# Side-chain changes in an antibody Fv against a Rhodobacter XRE family regulator

The starting design was an antibody Fv modelled against a largely helical surface of an XRE family transcriptional regulator from Rhodobacter. Nothing here was measured: every structure and every effect on binding is a prediction.

Target sequence, possibly one domain of the protein: MTAIPKPRIEIPREEIRSQSQSFWTQLAWISAGASPLMAWRRAARMSVADLARESGVSPEIITAIEARRHSPSRLELVALAASLGLSVGDLQD

Starting design: VH: QITLKESGPTLVKPTQTLTLTCTFSGFSLATEGVIVSWIRQPPGKALEWLASIFWNDRKRYNPSLKSRLTVTKDTSKNQVVLTMTNMDPVDTATYYCARLENVGFDYWGQGTLVTVSS VL: DIQMTQSPSSLSTSVGDRVTITCRASQDIRNNLAWYQQKPGKAPKLLIYDASSLKSGVASRFSGSGSGTDFTFTISSLQPEDVATYFCQQLYDLPFTFGQGTKLEIK

This is the structural model for those sequences.
Amino acid sequence: MTAIPKPRIEIPREEIRSQSQSFWTQLAWISAGASPLMAWRRAARMSVADLARESGVSPEIITAIEARRHSPSRLELVALAASLGLSVGDLQD
Amino acid sequence: QITLKESGPTLVKPTQTLTLTCTFSGFSLATEGVIVSWIRQPPGKALEWLASIFWNDRKRYNPSLKSRLTVTKDTSKNQVVLTMTNMDPVDTATYYCARLENVGFDYWGQGTLVTVSS
Amino acid sequence: DIQMTQSPSSLSTSVGDRVTITCRASQDIRNNLAWYQQKPGKAPKLLIYDASSLKSGVASRFSGSGSGTDFTFTISSLQPEDVATYFCQQLYDLPFTFGQGTKLEIK
Repeated sequence: MTAIPKPRIEIPREEIRSQSQSFWTQLAWISAGASPLMAWRRAARMSVADLARESGVSPEIITAIEARRHSPSRLELVALAASLGLSVGDLQD
Repeated sequence: QITLKESGPTLVKPTQTLTLTCTFSGFSLATEGVIVSWIRQPPGKALEWLASIFWNDRKRYNPSLKSRLTVTKDTSKNQVVLTMTNMDPVDTATYYCARLENVGFDYWGQGTLVTVSS
Repeated sequence: DIQMTQSPSSLSTSVGDRVTITCRASQDIRNNLAWYQQKPGKAPKLLIYDASSLKSGVASRFSGSGSGTDFTFTISSLQPEDVATYFCQQLYDLPFTFGQGTKLEIK
């Protein structure tokens, strides 16, 4: 274990088995200043357009959340988390 | 003013399929941010979330019941429909439809009691 | 799944008394917690959201506090119309889960 702090993000058990190495990659991206949404979207190999289509949240809102220009509402978080197979807390700062 | 109302049978026999309809007014299922959910409450017990349908027609189900549940919508009729297969007496409950808001589940139907017995 | 455990399961107190109900989540849910009031035969009514925020139109005698795993709901001075069942609900992860409820009665 390098200097990366213990993760606070809880991942569903099924995804832990399939993305165990990706978990540390996500923590590294977040530690480097990436928003949680951007890190998880990239780990899922989804474009902003892909995530917008899957979640129903507009690409403009997704981009603003990722750039930390918009604090996501609960309804946005629920939709985005459901599309990524994550919890609301995984996408909260 | 936003209202929701559940309708469907009040008595179902074991093994039958339950179909419940939520008819609502004051909003459209196509509006971004609209999430309608089904929640049940067995007599004297805790509420249990069953399913949600999102404005883009995506669905999420309680994993413990997923094989038995289907939720669909008809935007033109302002309706959401829940289907639950293989009903059992333990499924006796009041079934609610509710709309999730930023604050939580703020709009509920009055609920409909469904009794499952021979 | 996230389990929500309430305490006590029932409570009997006098008008004017302070009422305290607790809710514990089986994992850290940050502030993603709501409190509801439910009267017999009625749908739940949302009182508190985000653990401590009072919903518009709800009486100020109701309050909530806590974060993480331990949450508290308080009625500062019990009124006769507050006889109901109160329960918490987490909005942190699917499936959304509810506490088993606390039945509040007046002596």

Residues are numbered sequentially along each chain, without an antibody numbering scheme. Binder residues carry the prefix VH or VL, and unprefixed residues belong to the target.

VH covered a hydrophobic patch formed by the target's L75, V78 and A79, using VH I35, VH F54, VH W55 and VH L100, with help from VL F96. Around this patch, CDR-H2 made polar contacts with E54, S55, G56 and A82, while CDR-H3 reached S73 through L75. VL surrounded the target's R74 and extended along the stretch from S87 to D93. This design served as the first running best.

## 1. VH E32L

With VH E32L, predicted binding came out far weaker than for the running best. VH E32, in CDR-H1, had only grazed the target's G56, V57, S58 and I61, and the leucine variant could not be placed reliably. Such light contacts do not explain so large a loss, although a charged side chain may suit this rim of the interface better than a hydrophobic one. The glutamate stayed.

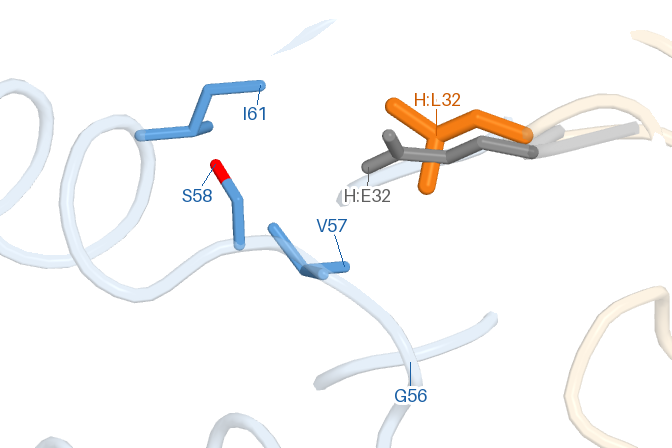
VH E32L is laid onto the earlier pose near G56, V57, S58 and I61, with the old side chain gray, the new one orange and target residues blue. Only one of the repeated predictions is pictured each time, with dashes for its possible hydrogen bonds; the text counts only contacts that most of the models share.

## 2. VL L91D

The model's output for VL L91D was impaired binding to the target. VL L91, in CDR-L3, had rested against R74 and hydrogen-bonded to it through its own backbone. An aspartate might seem a natural partner for arginine, but no dependable structure emerged to show such a pair. The leucine's nonpolar support for the long arginine side chain was probably worth more than an added charge, and it was retained.

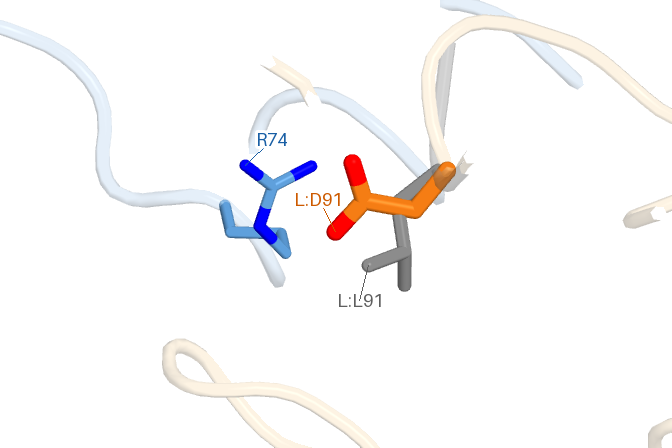
VL L91D is overlaid on the earlier pose beside the target's R74.

## 3. VL N32Q + VL L91F

When VL N32Q + VL L91F was assessed, the binder was predicted to underperform the running best by a wide margin. VL N32, in CDR-L1, had hydrogen-bonded to R74 and Q92, so both changes enlarged residues that met the same arginine. The new contacts were uncertain. Crowding around R74 is a plausible cause, but the loss cannot be assigned to either change alone. Neither was kept.

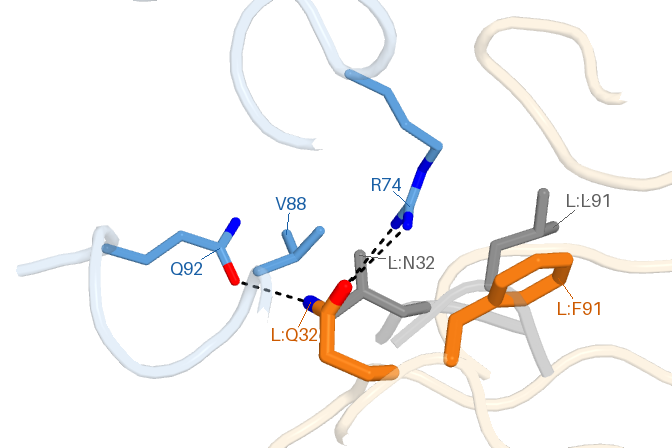
VL N32Q + VL L91F is shown with the target's R74, V88 and Q92.

## 4. VL N32E

By the model's reckoning, the VL N32E variant was a weaker binder than the running best. The asparagine that linked R74 and Q92 had a short amide, able both to donate and to accept hydrogen bonds. Glutamate is longer and ordinarily only accepts them. Its placement was unresolved, but the result suggests that fit mattered more here than a charge opposite to that of R74. The change was dropped.

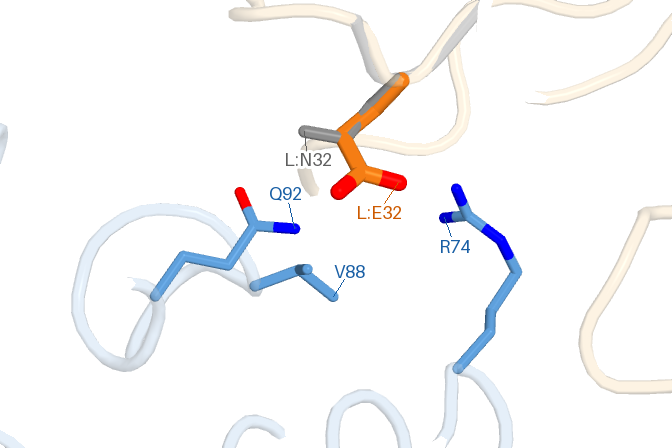
VL N32E is superimposed on the earlier pose among the target's R74, V88 and Q92.

## 5. VH E32H + VL N32R

With VH E32H + VL N32R, computed binding came out weaker than for the running best. The first change replaced a residue at the margin of the interface, while the second removed the amide that bonded to R74 and Q92. No trustworthy pose was obtained. A long, positive side chain beside R74 could bring both crowding and repulsion, though the histidine may also have contributed. Both original residues remained.

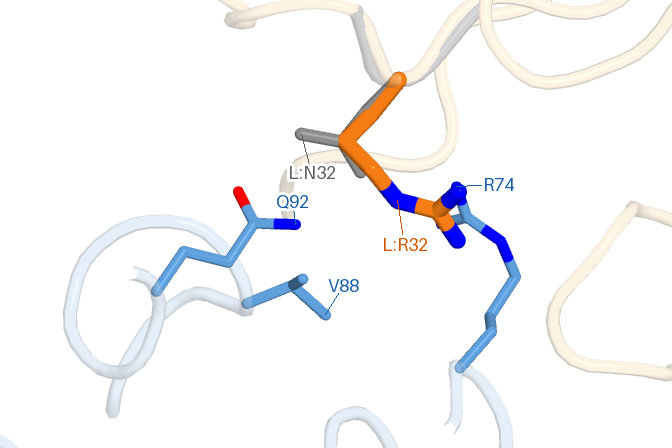
VL N32R is laid onto the earlier pose with the target's R74, V88 and Q92.

## 6. VH N102Y

For VH N102Y, the model returned impaired binding to the target. VH N102, in CDR-H3, had hydrogen-bonded to S73 and to the backbone of R74 and L75, near the start of a helix. It also lay against L75 and bonded to R74 through its own backbone. The tyrosine could not be positioned with confidence, and its ring seems unlikely to reproduce the close bonding of a compact amide. The asparagine was kept.

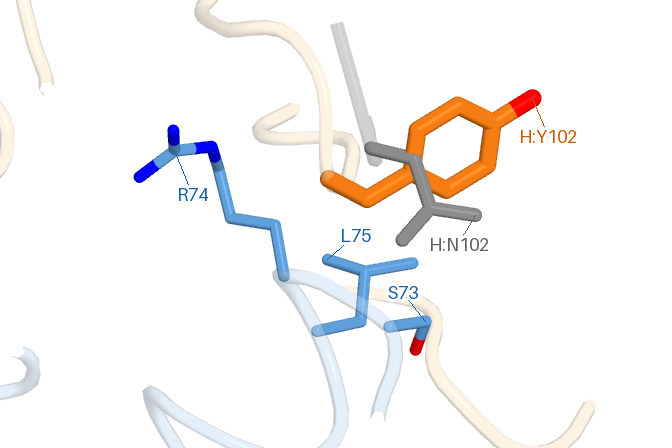
VH N102Y is overlaid on the earlier pose next to the target's S73, R74 and L75.

## 7. VH E101S

On assessment of VH E101S, the binder was predicted to outperform the running best by a large margin. This CDR-H3 residue only brushed R74 and L75, whether glutamate or serine. The differences appeared elsewhere: VH W55 exchanged its contact with V57 for one with L75, and VH N102 lost its hydrogen bonds with R74.

These shifts do not readily account for the size of the gain. One inference is that a small side chain let the loop settle more comfortably around L75. The variant became the running best.

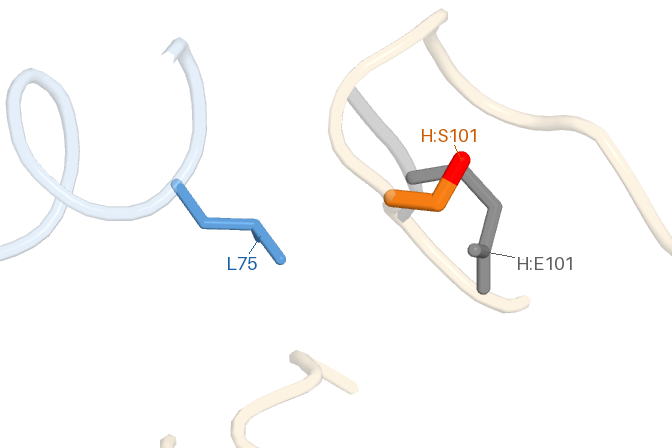
VH E101S is shown beside the target's L75.

## 8. VH N102D

By the model's reckoning, the VH N102D variant was a far weaker binder than the running best. Aspartate preserved the hydrogen bonds to S73 and the L75 backbone, as well as the packing against L75. The visible loss was the contact between VH W55 and L75, which hardly explains the whole effect. Because aspartate and asparagine have nearly the same shape, the cost of partly burying a charge is a reasonable suspect. The change was discarded.

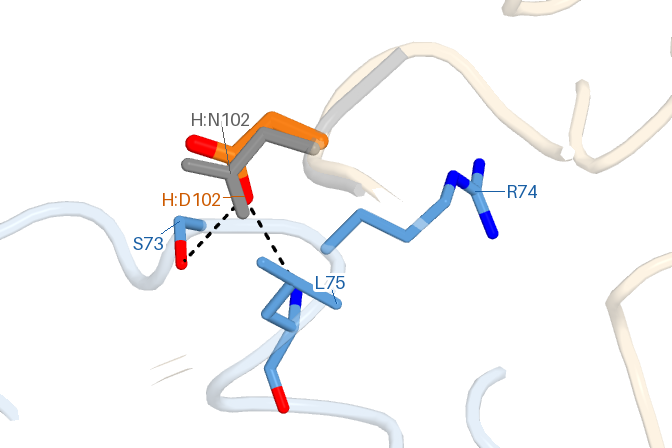
VH N102D is shown with the target's S73, R74 and L75.

## 9. VH S101R + VH N102D

With VH S101R + VH N102D, predicted binding came out far weaker than for the running best. The serine had lightly touched R74 and L75, and the asparagine had bonded to S73 and L75. Their replacements gave no reliable arrangement. Since the aspartate had already been very costly alone, this variant showed only that a neighbouring arginine did not rescue it. Neither change was carried forward.

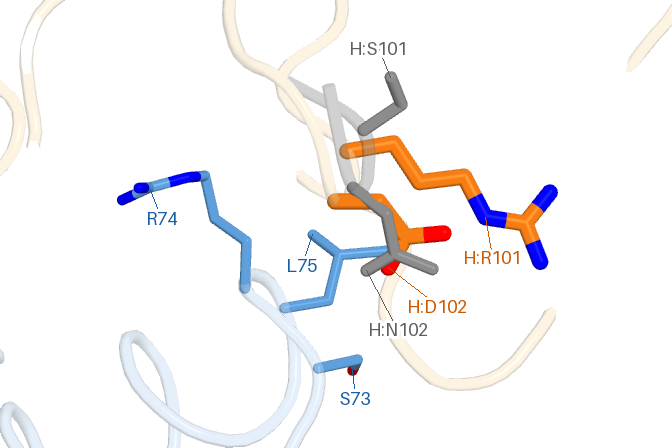
VH S101R + VH N102D is superimposed on the earlier pose near the target's S73, R74 and L75.

## 10. VL N31K + VL Y92D

The model's output for VL N31K + VL Y92D was improved binding to the target. In CDR-L3, VL Y92 had lain against S87 and G89. The aspartate gave up that packing, kept the backbone-to-backbone hydrogen bond with V88 and added a bond to the G89 backbone. In CDR-L1, VL N31 had skimmed Q92, whereas the lysine skimmed R74, and VL R30 stopped packing against Q92.

A short carboxylate is well suited to an exposed backbone NH, which makes the new bond an attractive explanation. However, neither change was tested alone, so the credit belongs to the pair. Both joined VH E101S in the running best.

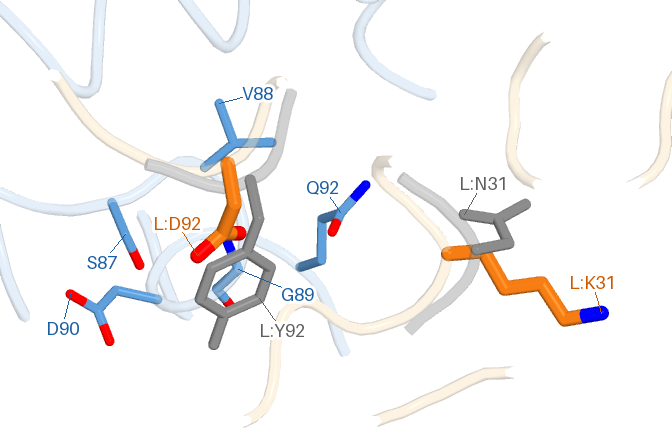
VL N31K + VL Y92D is shown with the target's S87, V88, G89, D90 and Q92.

## 11. VH R60W + VL N32Y

When VH R60W + VL N32Y was assessed, the binder fell far below the running best in predicted binding. VH R60, in CDR-H2, had leaned on A82 and hydrogen-bonded to its backbone, while VL N32 had bonded to R74 and Q92. The variant had no convincing pose. Bulky aromatic rings probably disrupted polar contacts at one or both sites, and the pair was rejected.

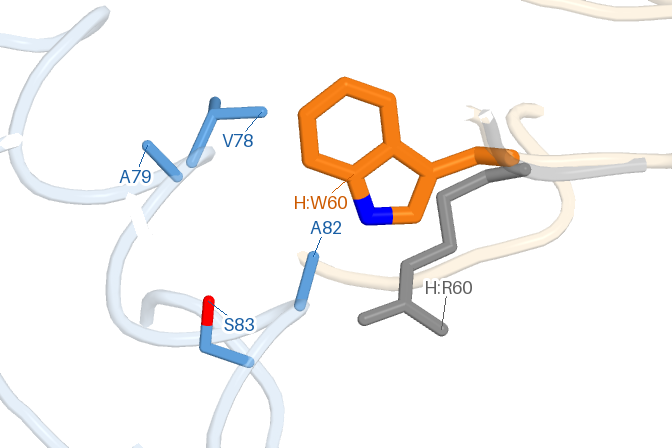
VH R60W is laid onto the earlier pose beside the target's V78, A79, A82 and S83.

## 12. VH S101T

By the model's reckoning, the VH S101T variant was a much weaker binder than the running best. The serine's faint contacts with R74 and L75 offer no explanation, and the threonine's were undetermined. Threonine retains the hydroxyl but adds a methyl branch close to the backbone. Together with the poorer showing of glutamate, this suggests a tight limit on size or a sensitive loop conformation. Serine stayed.

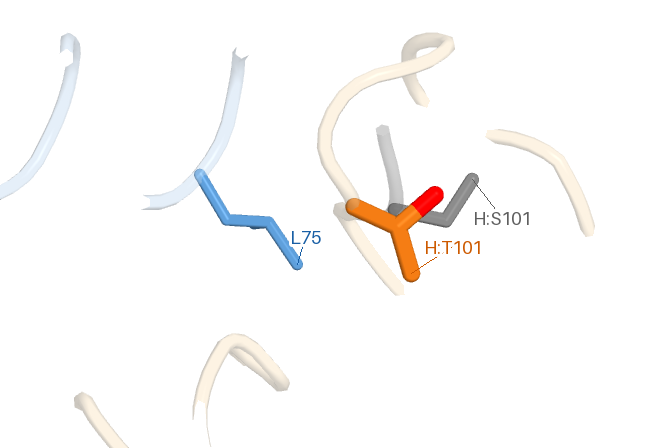
VH S101T is overlaid on the earlier pose next to the target's L75.

## 13. VH G33K

With VH G33K, modelled binding came out stronger than for the running best. The CDR-H1 glycine had just reached L75, and the lysine made only glancing contact with G56 and L75, forming no salt bridge. Nearby, VH I35 recovered the packing against V78 that it had shown in the starting design. The benefit may therefore have been indirect, perhaps because replacing a flexible glycine steadied the loop. The change entered the running best.

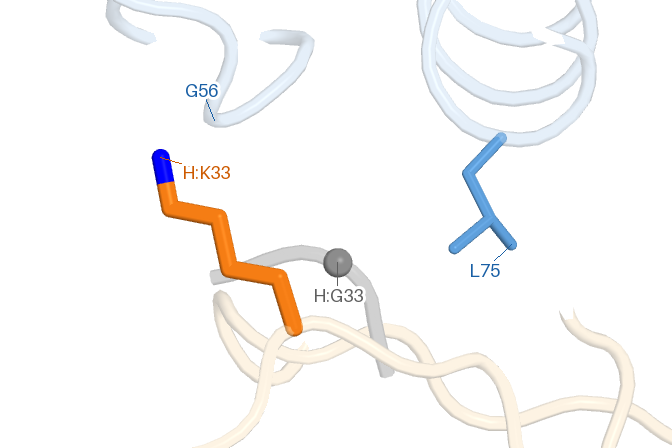
VH G33K is shown with the target's G56 and L75.

## 14. VH L100V + VL D50S

For VH L100V + VL D50S, the model returned severely impaired binding to the target. VH L100, in CDR-H3, by then made only slight contact with L75 and V78, while VL D50, in CDR-L2, formed a salt bridge with R74. No secure pose was found, but serine cannot supply that charge, and valine has less reach than leucine. Either loss could have mattered, and both changes were set aside.

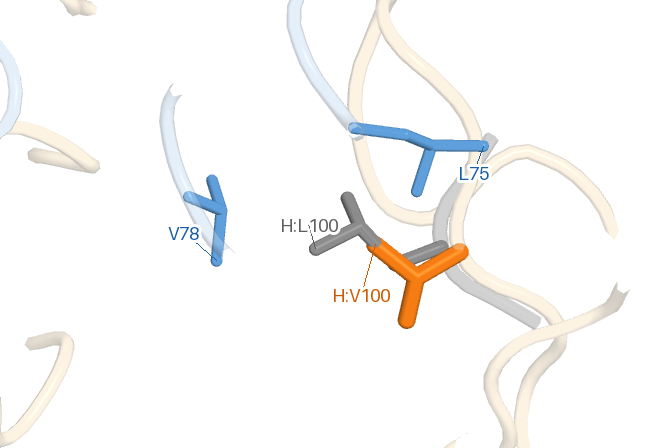
VH L100V is superimposed on the earlier pose near the target's L75 and V78.

## 15. VH R58K + VL R30H

On assessment of VH R58K + VL R30H, the binder was predicted to perform much like the running best. In CDR-H2, lysine preserved the salt bridge and packing with E54 but lost the arginine's hydrogen bond to that residue's backbone. In CDR-L1, histidine still lay against G89 but lacked the bonds that VL R30 had made to the target backbone at G89, Q92 and D93. Those bonds may have contributed little, as is common where water can substitute. The running best was left unchanged.

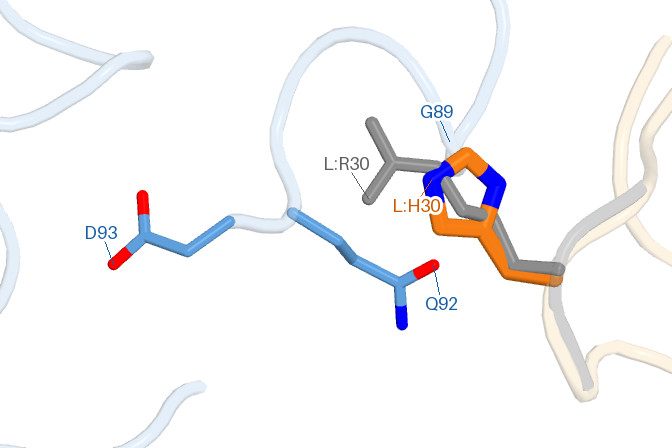
VL R30H is shown with the target's G89, Q92 and D93.

## The final design and what the target favors

The best design overall was variant 13, which carried VH G33K + VH E101S + VL N31K + VL Y92D. Its predicted binding was far better than that of the start, and its interface was modelled with confidence. That interface also included a salt bridge between VL D93 and the target's R17, absent from the starting design.

Final design: VH: QITLKESGPTLVKPTQTLTLTCTFSGFSLATEKVIVSWIRQPPGKALEWLASIFWNDRKRYNPSLKSRLTVTKDTSKNQVVLTMTNMDPVDTATYYCARLSNVGFDYWGQGTLVTVSS VL: DIQMTQSPSSLSTSVGDRVTITCRASQDIRKNLAWYQQKPGKAPKLLIYDASSLKSGVASRFSGSGSGTDFTFTISSLQPEDVATYFCQQLDDLPFTFGQGTKLEIK

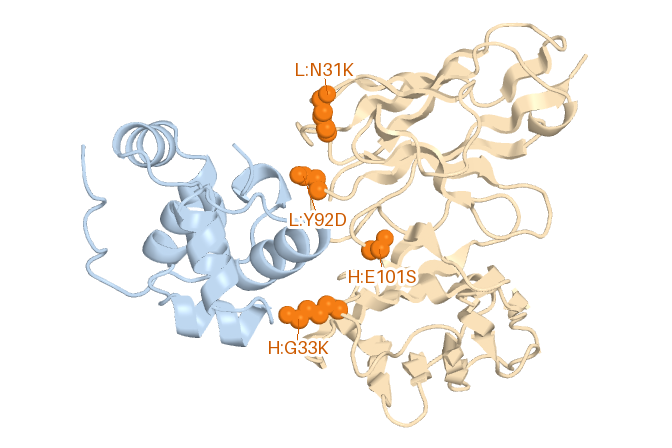
The whole final complex is shown with the target pale blue, the binder pale orange and the side chains that differ from the start as orange spheres.

The predictions favor a binder that covers L75, V78 and A79 with hydrophobic side chains and meets the neighbouring polar groups with closely fitting partners. VH I35, VH F54, VH W55 and VL F96 supplied the cover, although none was varied. Around R74, the favored set was a short amide at VL N32, an aliphatic side chain at VL L91 and an acid at VL D50. The evidence for that acid, as for VH R60 beside A82, came only from a paired change.

In CDR-H3, the predictions favor a small, unbranched residue at VH S101 and a neutral amide at VH N102. Toward the edges, they favor keeping VH E32, placing lysine at VH position 33, and using VL K31 and VL D92 together. VH R58 and VL R30 tolerated joint replacement by lysine and histidine.

The predictions argue against longer or bulkier side chains at VL N32, VH S101 and VH N102, and against leucine at VH E32. They also discourage adding an acid simply because R74 is close: at VL positions 32 and 91 and VH positions 101 and 102, the acidic residue fared worse than the neutral one in the final design.